A minibinder against a transglycosylase SLT domain

Exposed loops pose a particular problem for a binder. Their backbone groups and polar side chains are already satisfied by water, and any that become buried need new partners, while the nonpolar groups among them need a close-fitting cover. The site studied here, on a transglycosylase SLT domain-containing protein, mixed loops and helices, with aromatic and charged side chains lying close together. The binder was a 79-residue minibinder built from helices and strands.

The target sequence, which may be one domain of the protein, was: MGLLGNNRVDRIEEAMKHFKITRTQLDALESYIARKYWVGKAVVNRLVETVLLAGRELDVNPVLILAVMSVESRFNPYAESGAGAQGLMQVMTRVHTDKFEALGQEDDAAFHPQHNVKVGAQILADCIRRRGSVTNGLKCYVGATGPNDGGYSTKVLAEQRRMALAAKIALPR

The starting binder was: MENNPEGKERFLEEAIRVLKEDLGIDASPDDFQVFYDPDEGEFVALFWTPDNKIYQVYMKDGKIKVEKNNRERISRLLR

Predicted starting complex, target first:
């Protein structure tokens, strides 16, 4: 039975193929997150699918996006810092109102998981592109003004490696 | 309540029961995201629906309480 074009299931499967992540590897990644962060498996699956789609659209490794999310919020969609960073990827909403408005007119859009991930992944992609590497992109993402990012990029990359190891996913160099 | 897998399981069983009895919502453990509030010694959970409704579920005075979209307490549990 054929599918009628660009549906969500087809887009997720294409994203998995692009990043060379099998269903078995995806399940292992989701189980790692569920156990470590106490997130129910259905919630993890929906978050990971959102991340796959955003990563595919923006050419950012989805395991990197998940690692950023784990460090920023431990997957708490309602996380908020004293400085006004909000949601899963701790987006500075006042700085990025244009990106949320492009997704539609919803109150508190930064606390809407799909919107937060899309905007956060865009900011991360922009940072990586501007700085020329993942490590320097992470420093840009956290707002470091020099080479010292308080250990942020090291922490994110370490969790990315742990996620990849648990799932047996090969990471690009 | 103890911050271990058995305590989490008991909390979720009670939360699922209350969601069913009070709101008519069928849920499984897979629909929750669980936090532990060390200051209160209690679990707090988010019940996250596919249509982006989130209910906060927590223990107060020995009883499970369910609130829609009350972000204040949960926003601090990463600090």
């Amino acid at each position: 039975m054929g599918l009628l074009g660009n549906n969500r299931v087809d887009r997720i499967e294409e994203a998995m193929k692009h990043f060379k992540i099998t269903r078995t590897q995806l399940d292992a990644l989701e189980s790692y997150i569920a156990r470590k962060y106490w997130v129910g498996k259905a919630v993890v699956n929906r978050l990971v699918e959102t991340v796959l789609l955003a990563g595919r659209e923006l050419d950012v490794n989805p395991v990197l996006i998940l690692a950023v999310m784990s460090v920023e919020s431990r997957f708490n969609p309602y996380a908020e810092s004293g400085a006004g960073a909000q949601g899963l990827m701790q987006v500075m909403t006042r700085v990025h109102t244009d990106k949320f408005e492009a997704l539609g007119q919803e109150d508190d859009a930064a606390f809407h998981p799909q919107h937060n991930v899309k905007v956060g992944a865009q900011i991360l992609a922009d940072c990586i592109r501007r700085r020329g590497s993942v490590t320097n992109g992470l420093k840009c993402y956290v707002g470091a003004t020099g080479p010292n990012d308080g250990g942020y990029s090291t922490k994110v990359l370490a969790e990315q490696r742990r996620m990849a190891l648990a799932a047996k996913i090969a990471l690009p160099r | 309540m103890e911050n271990n897998p058995e305590g989490k399981e008991r909390f979720l069983e009670e939360a699922i029961r209350v969601l069913k009895e009070d709101l008519g919502i069928d849920a499984s453990p897979d629909d929750f995201q669980v936090f532990y509030d060390p200051d209160e010694g209690e679990f707090v959970a988010l019940f996250w629906t596919p249509d982006n409704k989130i209910y906060q579920v927590y223990m107060k005075d020995g009883k499970i309480k369910v609130e829609k979209n009350n972000r204040e307490r949960i926003s601090r549990l990463l600090r």

No experiment lies behind this account: the structures were modelled, and every verdict on binding was computed.

At the start, the binder's first strand and the loop before it made backbone hydrogen bonds with target W38, G40 and A42. Its other strands, second helix and tail gathered around target N76, P77 and Y78. All mutations were in the binder, and each variant was made from and compared with the reference, the best design up to that point.

The first variant was L78→M, in the binder's tail, where leucine lay against target S73, R74 and N76. Predicted affinity was essentially unchanged, and the starting design remained the reference. Methionine kept those neighbours and reached target A79, while binder R79 lost its hydrogen bond to the backbone of target E80. A flexible chain of similar size apparently served as well as leucine.

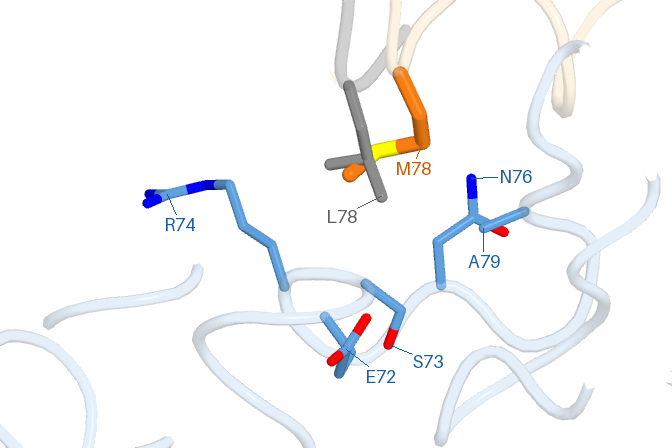
L78→M near target S73, R74, N76 and A79, with the old side chain gray, the new one orange and target residues blue. These views use one predicted model apiece and draw its polar contacts as dashes; the discussion ignores those that don't recur across predictions.

In D31→I + L46→W, a loop aspartate that grazed target A42 and V43 was replaced along with a second-strand leucine resting on target P77 and Y78. Predicted affinity fell sharply. The binder shifted, tryptophan retained only Y78, and hydrogen bonds to the target backbone at A42 and F75 disappeared. The indole may have been too bulky, although I31, still at the margin, could have contributed.

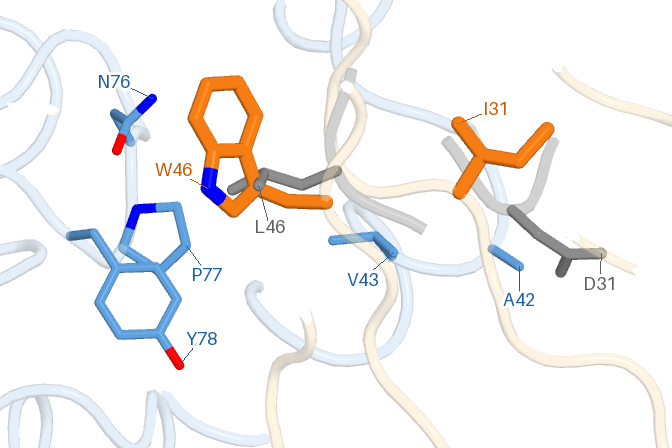
D31→I + L46→W with target A42, V43, N76, P77 and Y78.

L46→Y changed that leucine over target P77 and Y78 by itself. It was predicted to be deleterious. Tyrosine kept both contacts and added a hydrogen bond to target N76, but binder I74 lost its backbone bond to N76 and binder R71 left target Y78. The larger ring probably made its new bond at its neighbours' expense.

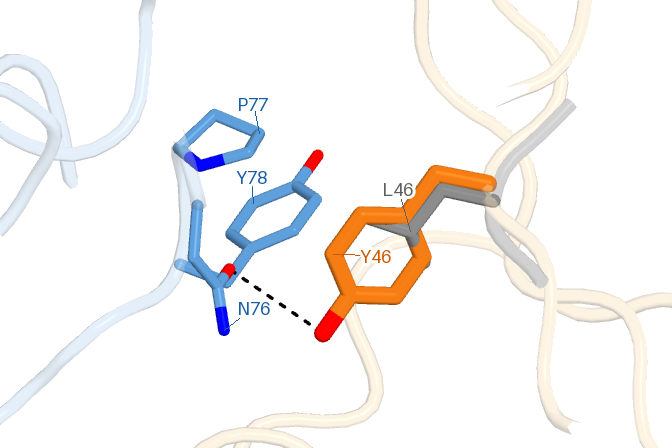
L46→Y beside target N76, P77 and Y78.

Three positions changed in V34→E + L46→I + R79→E. On the first strand, V34 had leaned on target W38 and bonded to its backbone; L46 had covered target P77 and Y78; and R79 had met target E80 and S81. The variant scored far below the reference. Isoleucine preserved the leucine's contacts, but E34 only brushed W38 and E79 found no stable partner. A carboxylate is a poor cover for an indole and would tend to repel E80, so either glutamate may have been costly.

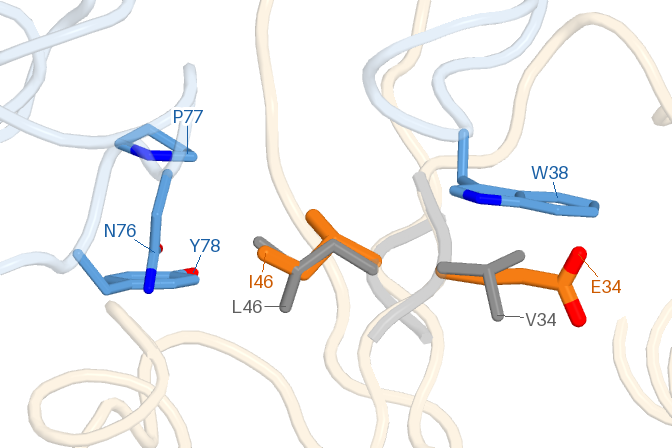
V34→E and L46→I with target W38, N76, P77 and Y78.

V34→D altered only the valine that lay on target W38. Predicted affinity fell. The backbone hydrogen bond survived but the side-chain packing did not, which suggested, in agreement with the glutamate variant, that W38 needed a nonpolar partner here.

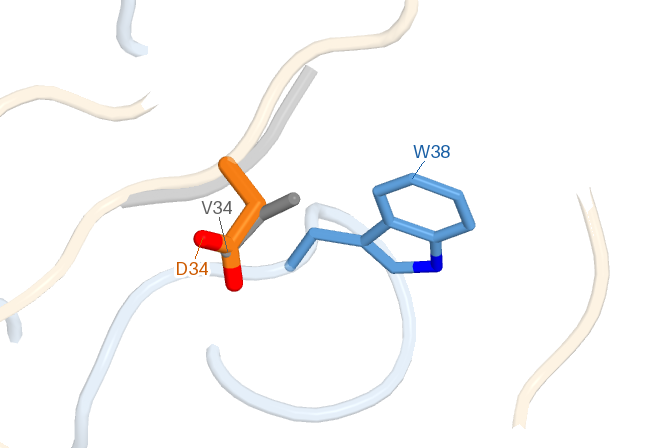
V34→D next to target W38.

On the third strand, N52→Q lengthened a residue that had barely reached target P113 and Q114. The mutation was predicted to be neutral. Glutamine settled against Q114 and binder D31 formed a salt bridge with target R46, while the bond from binder R79 to target E80 was lost. Such exposed polar contacts may be worth little more than the water they displace.

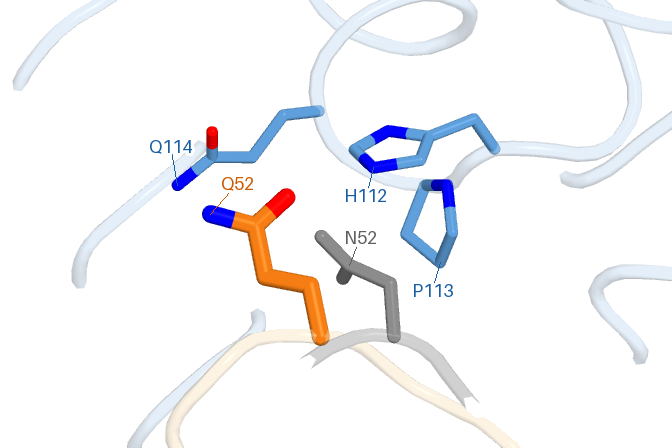
N52→Q near target H112, P113 and Q114.

L46→Y + R71→I combined the tyrosine substitution over target P77 and Y78 with removal of a second-helix arginine, which lay along target Y78 and F111 and paired with target D108. This variant scored below the reference. Isoleucine touched the same residues without the salt bridge, and Y46 again bonded to target N76 as binder I74 let go. Since L46→Y was unfavorable alone, the arginine's worth could not be read from this result.

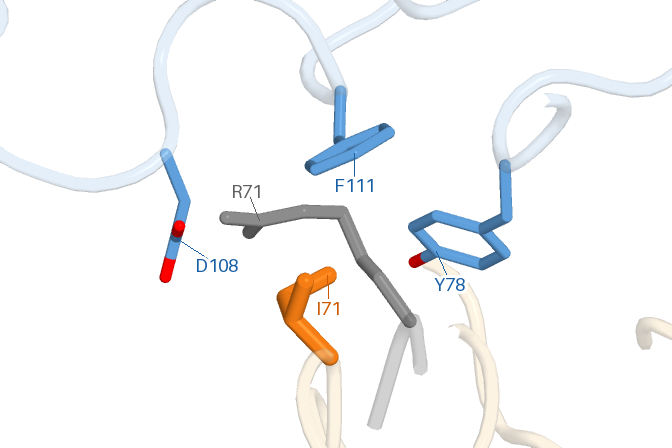
R71→I with target Y78, D108 and F111, the old binder laid onto the new pose.

In D30→Y + F32→W + P50→Q, the first two residues had made backbone hydrogen bonds to target A42 and G40, respectively, while the loop proline sat at the fringe of target R46. The combination was predicted to be strongly deleterious. Both bonds persisted, Y30 gained contact with target K41, and Q50 stayed peripheral. The contacts did not explain the loss; strain within the binder was one possibility.

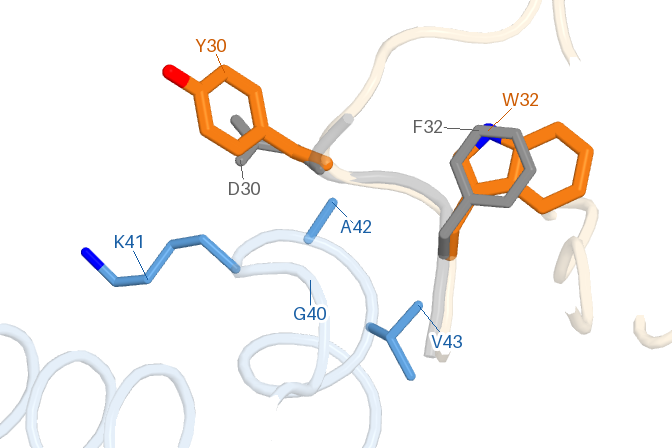
D30→Y and F32→W along target G40, K41, A42 and V43.

L78→V shortened the tail leucine that touched target S73, R74 and N76. Predicted affinity rose, and this variant became the reference. Valine kept S73 and picked up target A79, giving up R74 and N76. Methionine had also reached A79 without benefit, so the gain more likely came from the compact, branched shape, which may have let the tail settle more comfortably.

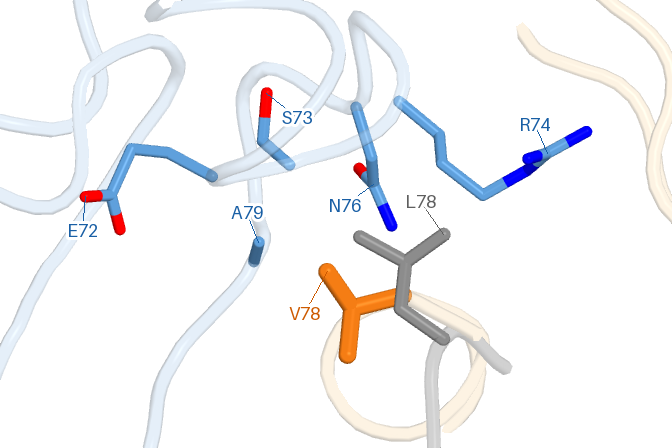
L78→V among target S73, R74, N76 and A79.

I74→N + L77→T made two binder positions polar. I74, on the second helix, had rested on target Y78 and bonded through its backbone to target N76, whereas L77 had no lasting contact. The pair scored below the new reference. N74 stayed by Y78 but lost the hydrogen bond, T77 skimmed target E80, and binder R71 came away from target Y78 and F111. Losing nonpolar bulk probably loosened this part of the interface, though the two effects were not separated.

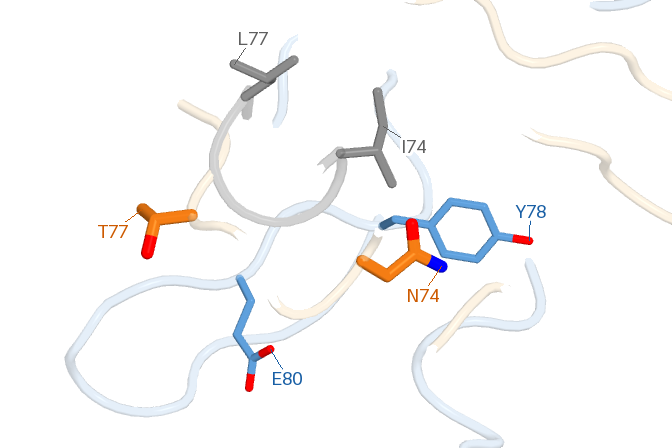
I74→N + L77→T with target Y78 and E80, the old binder laid onto the new pose.

K8→R + F35→Y changed a first-helix lysine lying on target W38 and a first-strand phenylalanine against target N76. Conservative as both were, predicted affinity dropped. Tyrosine maintained the N76 contact, but arginine scarcely met W38. Poorer coverage of the indole was a plausible cause, although the added hydroxyl could not be excluded.

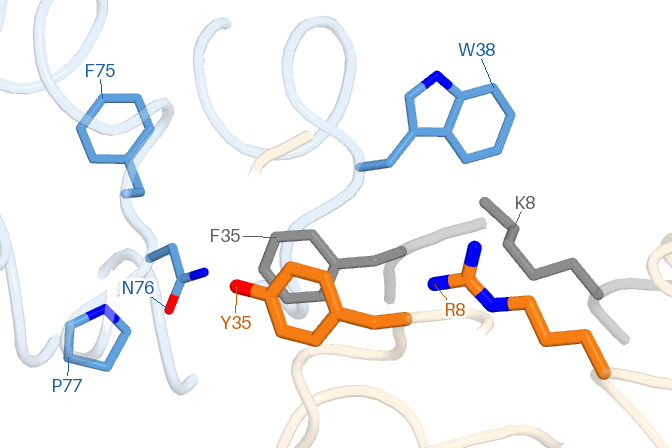
K8→R + F35→Y with target W38, F75, N76 and P77.

In F32→L + I54→L, leucine replaced both the residue whose backbone bonded to target G40 and a third-strand isoleucine that by now touched target P77, Y78 and P113. The pair was predicted to be beneficial and was carried forward with V78. The G40 bond held, and L54 lay on P77 and Y78 without P113. No added contact accounted for the gain, which may have reflected a better fit at either position.

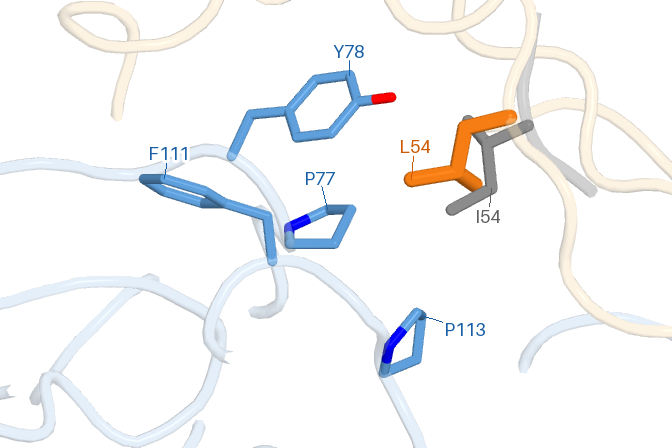
I54→L beside target P77, Y78, F111 and P113.

L77→Q changed a tail residue whose backbone, in this reference, hydrogen-bonded to target N76. Predicted affinity fell steeply. That bond vanished, as did the packing of binder V34 on target W38 and the bonds from binder T49 and N52 to target R46. Such scattered losses suggested that leucine helped hold the binder in shape, a role that would also fit the earlier result with threonine.

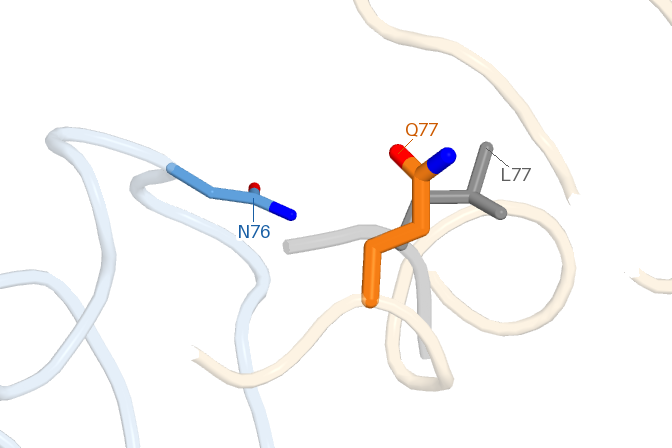
L77→Q near target N76.

R71→K + S75→I altered the second helix, where the arginine engaged target Y78, F111 and D108 and the serine made a backbone bond with target E80. The variant scored far below the reference. Lysine came only within grazing distance of target D107, I75 had no settled contact, and bonds to target R46 and N76 were lost elsewhere. Keeping the charge was not enough: lysine lacks the flat guanidinium that suits aromatic rings, and isoleucine may also have displaced the helix.

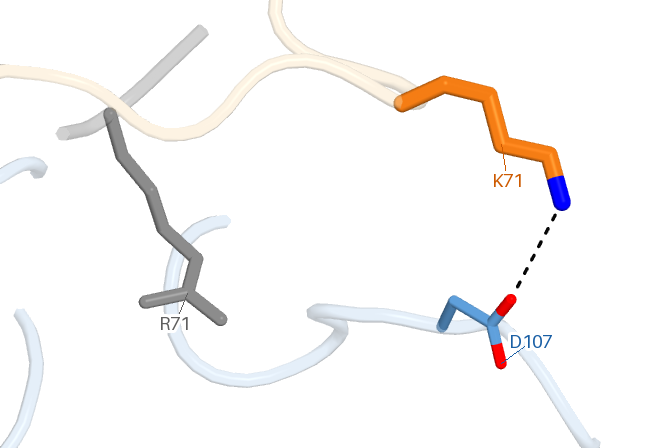
R71→K with target D107, the old binder laid onto the new pose.

D31→R reversed the charge of the loop residue at the edge of target A42 and V43. It was predicted to be deleterious. Arginine remained just as marginal, and binder W48 lost its backbone bond to target R46. Because D31 had paired with R46 in some earlier models, removal of a helpful negative charge was a reasonable inference, and one that also fitted the isoleucine variant.

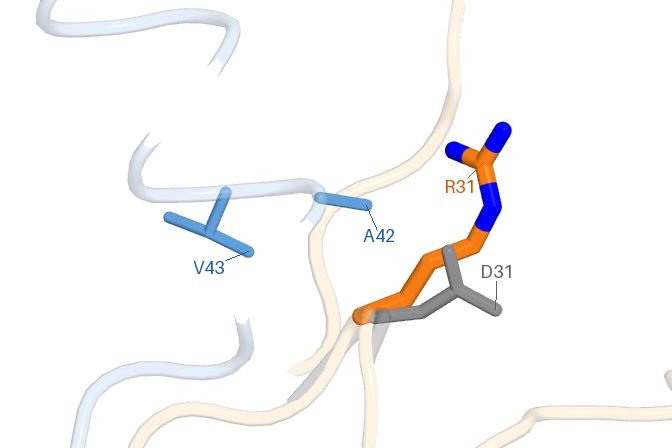
D31→R near target A42 and V43.

P29→L + W48→Y + I74→F changed a loop proline just within reach of target G40, a second-strand tryptophan spanning target V43, L47, P77 and P113 with a backbone bond to R46, and the isoleucine by target N76 and Y78. Predicted affinity rose, and all three mutations were kept. L29 stayed peripheral, Y48 retained only V43, and F74 preserved the isoleucine's contacts. Binder Q56 now lay against target Y78 and hydrogen-bonded to it, and the backbone of binder V78 bonded to target R74. A closer fit around Y78 may have been responsible, but no single mutation could be credited.

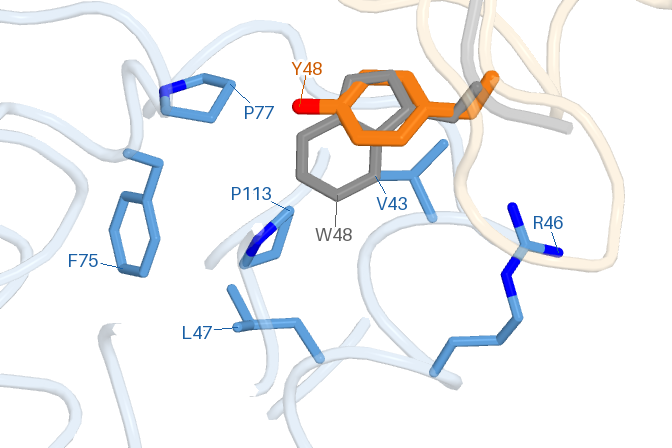
W48→Y with target V43, R46, L47, P77 and P113.

That variant was the best overall. It carried P29→L + F32→L + W48→Y + I54→L + I74→F + L78→V, scored far above the starting design and had a confidently modelled interface.

Its sequence was: MENNPEGKERFLEEAIRVLKEDLGIDASLDDLQVFYDPDEGEFVALFYTPDNKLYQVYMKDGKIKVEKNNRERFSRLVR

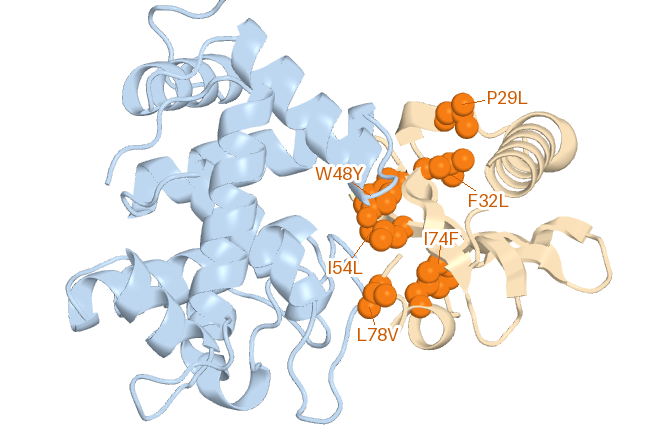
The final complex, with the target pale blue, the binder pale orange and the side chains that differ from the start as orange spheres.

The predictions favored a binder that paired its backbone with target W38, G40 and A42 through positions 34, 32 and 30, and covered W38 with V34, F43 and the long chain of K8. Around target P77 and Y78 they favored leucine at binder 46 and 54, a nonpolar residue at 74 and an arginine at 71 that also reached target F111 and D108, although the choices at 54, 71 and 74 were tested only in combination. The binder's 49–52 segment supplied hydrogen bonds to target R46, and its tail did best with leucine at 77 and a compact valine at 78. The changes to avoid, by the same predictions, were acidic residues at binder 34, large aromatics at 46, polar residues at 77 and a positive charge at 31. An added contact was no guarantee of higher predicted affinity, particularly when it disturbed the existing backbone hydrogen bonds.